# Side-chain swaps in a nanobody against an NAD-dependent epimerase/dehydratase

The target is an NAD-dependent epimerase/dehydratase family protein from *Antarcticimicrobium luteum*.

Target sequence: MSNYNRNLIHEASILRVTNTYRVGQAIKPGFGVIPTLVNALRTGDSFKIFGSGNMQRDYVNVVDVQRAIAAAIDAGGAGVVNIGTGRGTSINELIAEVQELSGRTLNVEYVEADKNEPTYYQLDISRAENALGWKPTVSLREGLTQILGMADLL

Starting nanobody, numbered sequentially along the chain: DVQLVESGGGLVNPGGSLRLSCAASGRTSSIGIMGWFRQAPGKEREFVVAINSQGYTKDAVSLEGRFTISRDNAKNTVYLQINSLRPEDTAVYYCASAQGPFYGDVKDPDDYDYWGQGTLVTVSS

Co-folded model of the target and the binder:
């Protein structure tokens, strides 16, 4: 897990937050897969995948991250705790979900990759429940539905 | 198979400006993002600013817009313009890049594929 996404420190608690997304975030294509998918859906622009598209990431809604911060403040001193959904989602799975929800087809182009890509990812979030009483409450499908609704793509 | 070479570091007075360059060579046609990080003595490497292949930029909010990235596609070079320099900007500045459409976290060093050797910026008092 990256240092950049995780260093939310409060009273000896360190929250390691995975890939956070927010409903209503400004769309800057090429800075995050979800905004880039939404832009490609709106414009019909090509959505390029380097490699197989099977690389997985865990996408957690900012609402749940905010709840984790509040829980860490209340708990005090929970140690190092991962904050995410506990489920890896590939780019191919994101594409399928967005197409199903919107009823539209993305213009997907696969481009040759240089090396092997990791295809499996599962963040262990059990400590968040055990130490903070925290679980994610927004599924990726629910989050994508809200994002597409805000973009008038449902 | 991408090499990044930073240049332009040096000693500068507070309130001054400096322009860093990062020249990319090798397999540059598939670079999806280039960015700048910095590391002050005793601190972790931190994100400064990045530009993707489509020309969109993202900067660290804590730097208050004093750091601007630009790109010269003909030279495969990105520039970091640093304005209103302060002593706390003293650091080694690193250029980084990643291949392909960048779907990672722009602020996470682990999501970048290639790194330069760094160039030192010192802001005097």

No experiment stands behind these structures or binding outcomes; all are predictions.

## 1. F102S + D105L

Following F102S + D105L, predicted binding is reduced. The swaps remove an aromatic ring and a negative charge from the binder's CDR3. Neither sequence has a reliable pose, so contacts cannot explain the loss. The starting nanobody remains the parent sequence.

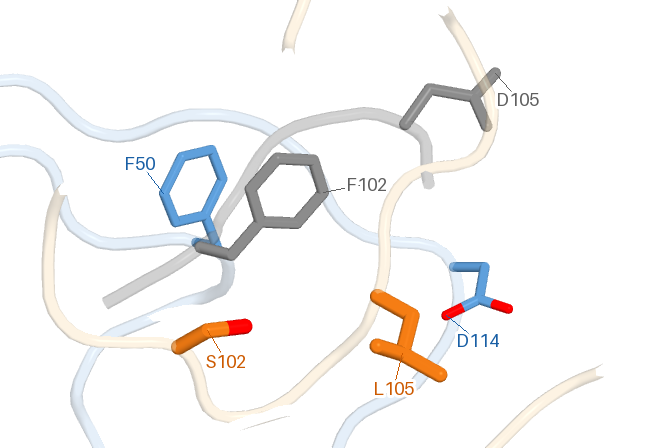
F102S + D105L near target F50 and D114, with the old binder overlaid on the new pose (old side chains gray, new orange, target blue). Throughout, dashed lines are the polar contacts of just the one model drawn; the text follows the consensus of the predictions, so the two can differ.

## 2. Y103L + G104S

By the model's reckoning, the Y103L + G104S variant binds about as well as the parent sequence. CDR3 gives up a ring and a flexible glycine, but its placement stays uncertain. Neither swap is kept.

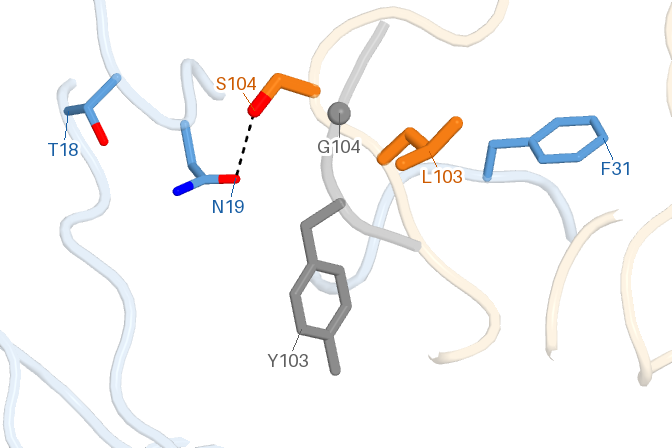
Y103L + G104S near target T18, N19 and F31, with the old binder overlaid on the new pose.

## 3. F102V + K107H

The model suggests that F102V + K107H leaves affinity higher than before. A defined pose emerges: in CDR3, V102 makes a backbone hydrogen bond with target G32, while H107 grazes target N5. Valine favors an extended backbone, which may help this pairing, although neither swap is tested alone. This design becomes the parent sequence.

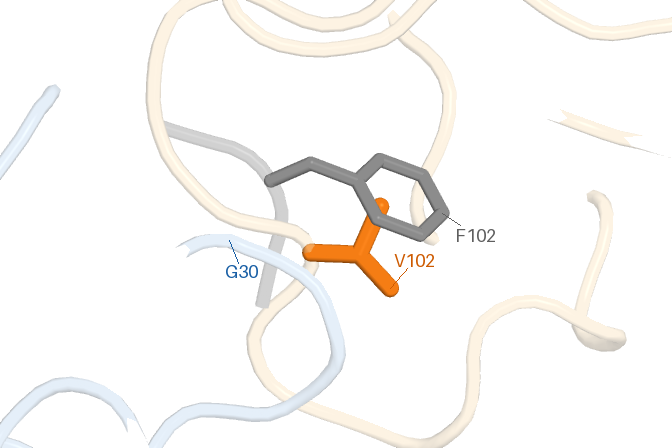
F102V beside target G30.

## 4. S30L + P101S

Where S30L + P101S is made, predicted affinity is preserved. L30 gives CDR1 new packing against target F50 and V111. In CDR3, P101 lay against target G30 and F50, whereas serine hydrogen-bonds to target T36. Binder Y103 reaches target M55, but the backbone bonds from V102 and Y103 to target G32 and V33 disappear. Gains and losses may cancel, and the parent sequence stands.

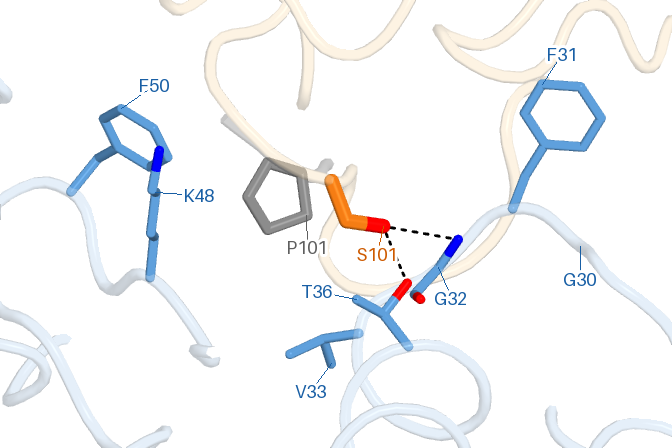
P101S among target G30 to V33, T36, K48 and F50.

## 5. Y56I + D110Q

For Y56I + D110Q, the computed call is no difference. In CDR2, Y56 covers target K28, P29 and F31; isoleucine only skims the last two, and binder N52 loses its hydrogen bond to target P29. CDR3 position 110 exchanges faint contact with target M1 and S2 for faint contact with R57. Binder V102 switches backbone partner from target G32 to V33. The contacts do not show why the thinner packing costs nothing. Neither swap is retained.

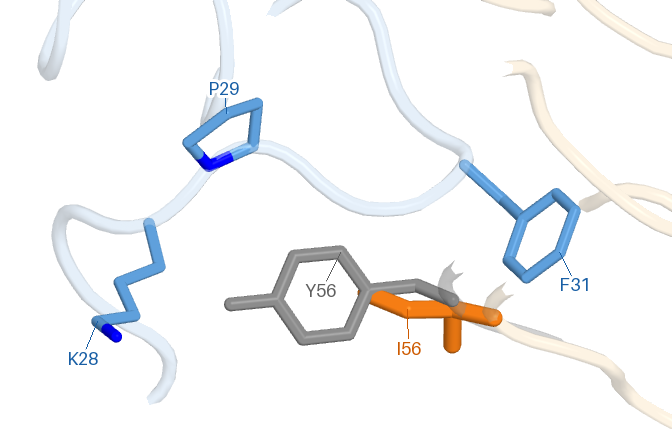
Y56I against target K28, P29 and F31.

## 6. V102M + D110L

Incorporating V102M + D110L is not expected to alter affinity. M102 bonds to the backbone of target V33 instead of G32, while binder Y103 loses its own bond to V33. L110 finds no lasting partner. Position 102 works through its main chain, which may explain the tolerance. The parent sequence is unchanged.

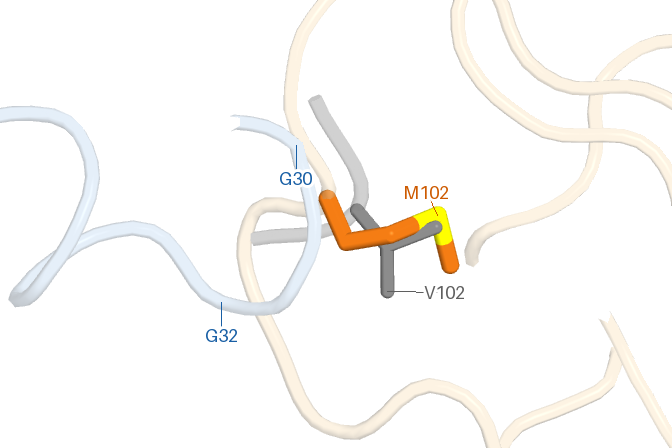
V102M near target G30 and G32.

## 7. D111E

Following D111E, predicted binding is enhanced. Both acids form a salt bridge from CDR3 to R57 in a target loop, and binder H107 now packs against target R6. Glutamate's extra methylene plausibly lets the charges meet with less strain. The swap joins the parent sequence.

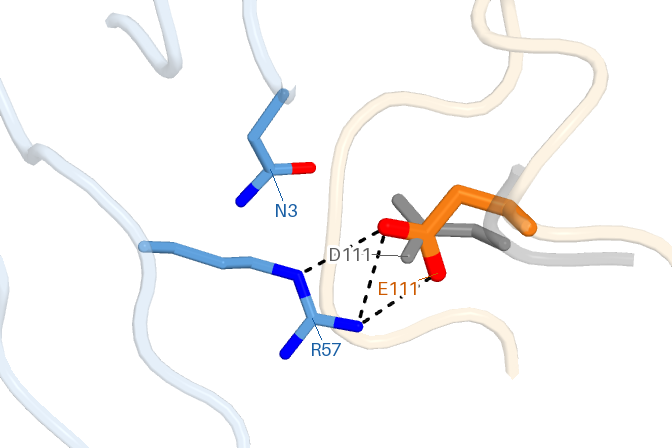
D111E near target N3 and R57.

## 8. I33V + K58E

By the model's reckoning, the I33V + K58E variant is a much stronger binder than the parent sequence. In CDR2, K58 rested on target F31; glutamate keeps that contact and also packs against target K28, forming a salt bridge. The smaller V33 in CDR1 still touches target F31, now joined by binder A50, although H107 leaves target R6.

Reversing a charge near a lysine and easing the fit around a ring could both help; their shares cannot be separated. Both swaps are carried forward.

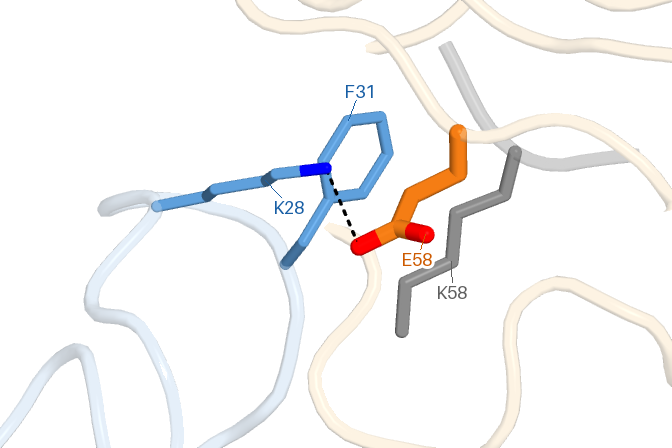
K58E with target K28 and F31.

## 9. Y56I + P101M

The model suggests that Y56I + P101M leaves affinity far lower than before. I56 retains only target P29, and M101 abandons target G30 and F50 for V33, T36 and F47. The pose shifts, and binder N52 and T57 lose their hydrogen bonds to target P29 and K28.

Y56I was tolerated in design 5, so the damage may come from methionine, the combination or the changed parent sequence. Both swaps are dropped.

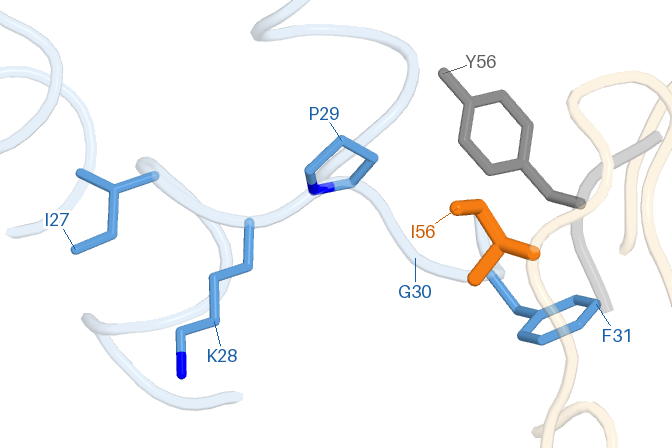
Y56I beside the target loop from I27 to F31.

## 10. A50V + G104P

Where A50V + G104P is made, predicted affinity falls sharply. V50 in CDR2 still contacts target F31. CDR3's G104 only brushed target N19, G32 and R57, whereas proline presses on R57. Binder Q99 loses its backbone bond to target K115, and P101 and E58 lose packing on target G30 and K28. Added bulk or a stiffened loop may unsettle the fit. The parent sequence stays.

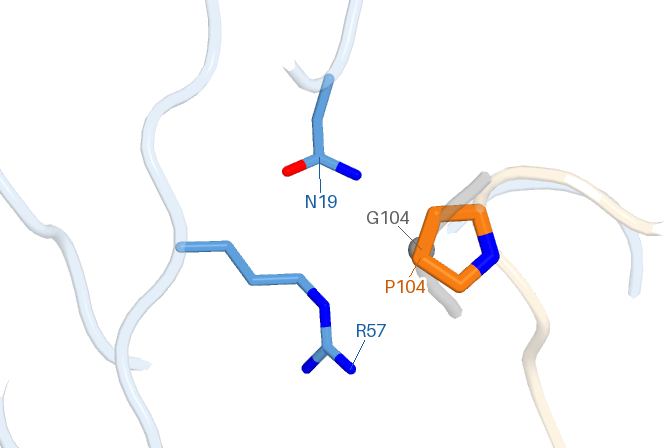
G104P near target N19 and R57.

## 11. Q54M + T57Q

For Q54M + T57Q, the modelled verdict is no difference. Both CDR2 contacts survive: M54 lies on target P29 as glutamine did, and Q57 keeps the backbone hydrogen bond to target K28. Similar reach at 54 and a main-chain role at 57 probably explain this. The swaps are not adopted.

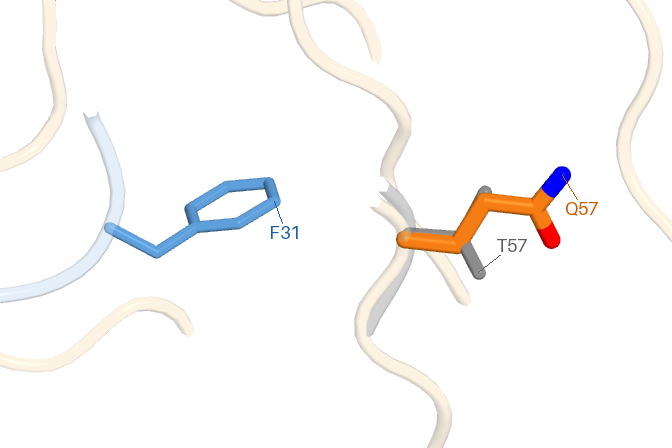
T57Q near target F31.

## 12. E58W + D110V

Incorporating E58W + D110V is predicted to reduce affinity greatly. Tryptophan lies on target G30, forfeiting the K28 salt bridge and F31 packing. Position 110 trades contact with target M1 for a backbone bond to N116. The pose moves, pulling binder V33 and A50 off target F31. Since position 110 tolerated earlier swaps, the bulky, uncharged W58 is the likelier cause. Neither swap is kept.

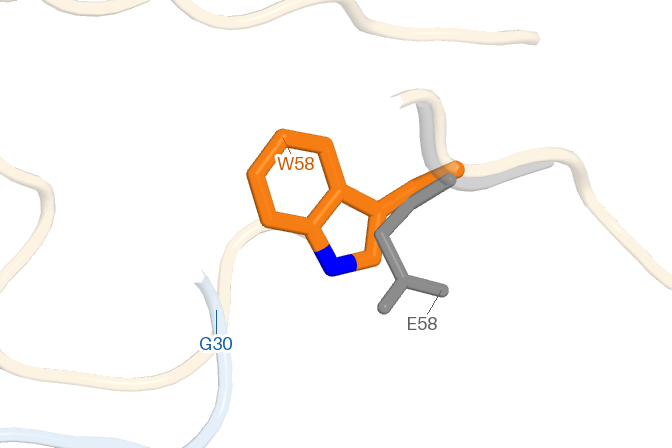
E58W by target G30, with the old binder overlaid on the new pose.

## 13. Q54V + Y56W

Following Q54V + Y56W, predicted binding is reduced. W56 covers target K28, P29 and F31 as tyrosine did, but V54 scarcely reaches P29. Because glutamine and methionine both pack there, lost length is a reasonable explanation, though the larger ring may contribute. The parent sequence holds.

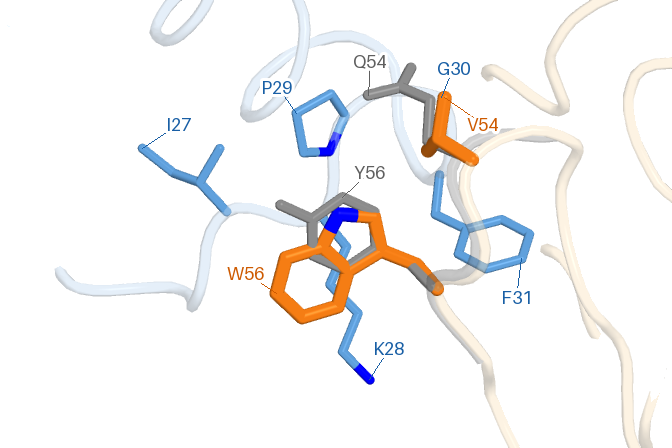
Q54V + Y56W along target I27 to F31.

## 14. G104A

By the model's reckoning, the G104A variant is a much weaker binder than the parent sequence. Like proline, alanine packs against target R57, and binder Y103 newly touches target I91. A single methyl group suffices for the loss, suggesting that this pose needs glycine's small size or backbone freedom. Serine was tolerated in design 2, but there was then no settled pose to disturb. Glycine stays.

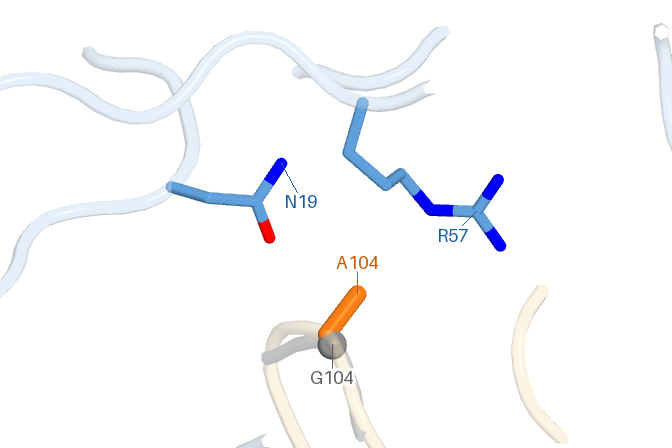
G104A near target N19 and R57.

## 15. S30A + Y103R

The model suggests that S30A + Y103R leaves affinity far lower than before. A30 improves CDR1's contact with target F50. Y103 had packed against target V33, T36 and F47 and hydrogen-bonded to the backbones of V33 and K48. Of these, arginine keeps only the V33 packing, turning toward target M55, I91 and R57. It forms a salt bridge with target E117 but sits near R57's positive charge.

Lost aromatic packing and repulsion probably outweigh the new contacts, including a salt bridge from binder R27 to target D114. Both swaps are discarded.

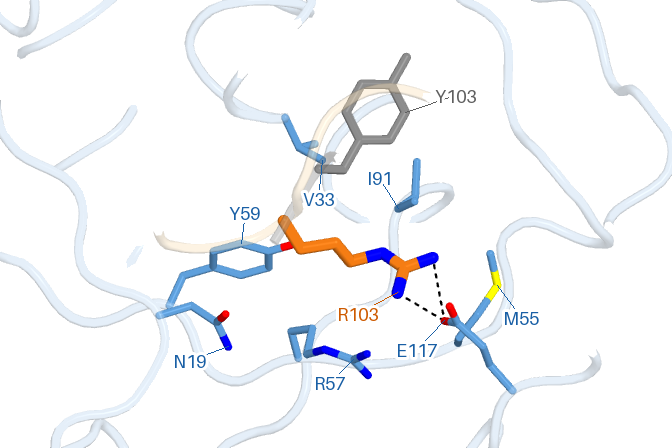
Y103R among target V33, M55, R57, I91 and E117.

## 16. V33L

Where V33L is made, predicted affinity drops steeply. Leucine still meets target F31, but binder A50 no longer does, and E58 and P101 lose packing on target K28 and G30. Valine is the smallest residue tried here, and the longer leucine seems to crowd F31 and its neighbors. Valine is retained.

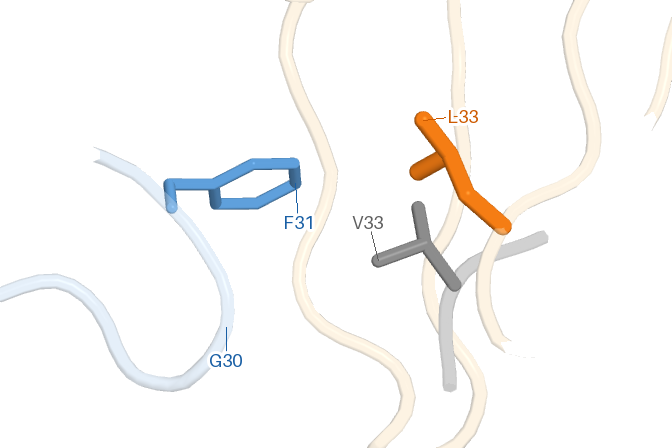
V33L beside target G30 and F31.

## 17. D105L + D113G

For D105L + D113G, the computed call is much worse. In CDR3, D105 packed on target N5, whereas leucine just skims N19. Glycine removes the salt bridge from D113 to target K115. The pose shifts, also breaking the bridge from binder E58 to target K28. Either swap could be responsible; D105L also appeared in the weaker design 1. Neither is adopted.

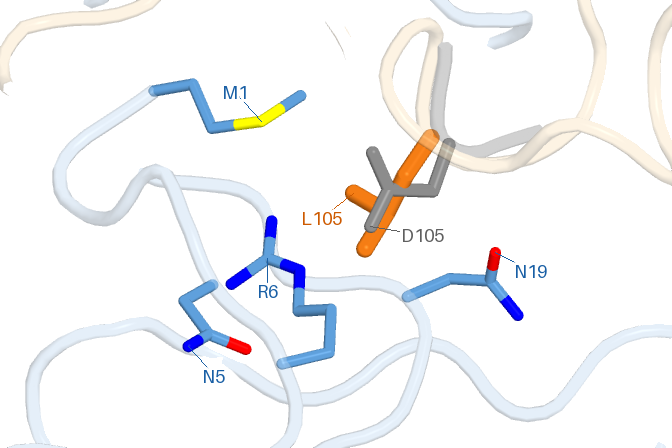
D105L near target M1, N5, R6 and N19.

## What the predictions favor

The best sequence is design 8, which combines I33V, K58E, F102V, K107H and D111E. It has a confidently modelled interface and is predicted to bind far better than the start.

Final sequence: DVQLVESGGGLVNPGGSLRLSCAASGRTSSIGVMGWFRQAPGKEREFVVAINSQGYTEDAVSLEGRFTISRDNAKNTVYLQINSLRPEDTAVYYCASAQGPVYGDVHDPDEYDYWGQGTLVTVSS

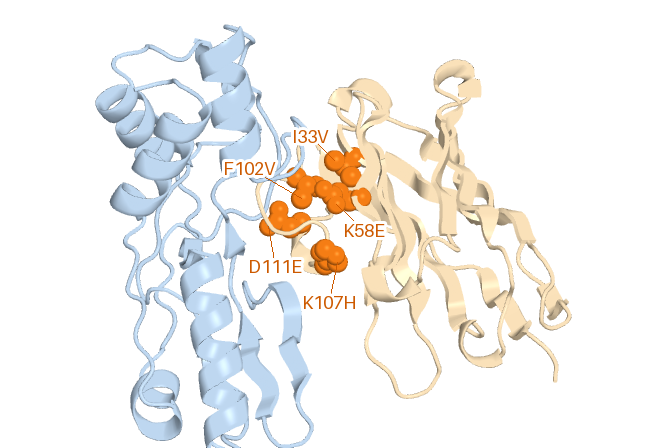
The final complex, target pale blue and binder pale orange, with side chains that differ from the start as orange spheres.

The target loop from K28 to G32 is the center of the interface. The predictions favor surrounding its F31 with compact binder residues V33 and A50, together with N52, Y56, E58 and V106. A side chain as long as glutamine at binder 54 appears to suit target P29.

In CDR3, the models favor P101 against target G30 and F50, backbone pairing through V102 and Y103, the ring of Y103 against target V33, T36 and F47, and glycine at 104.

Binder acids meet the target's positive charges: E58 with K28, E111 with R57 and D113 with K115. Only the preference for glutamate over aspartate at 111 is shown by a lone swap.

Binder positions 30, 57 and 110 appear more forgiving. The predictions argue against leucine at 33, added bulk at 104, a positive charge at 103 and removal of the paired acids. An added contact is no assurance of improvement: binder Y103 reaches target I91 only in designs predicted to be weaker.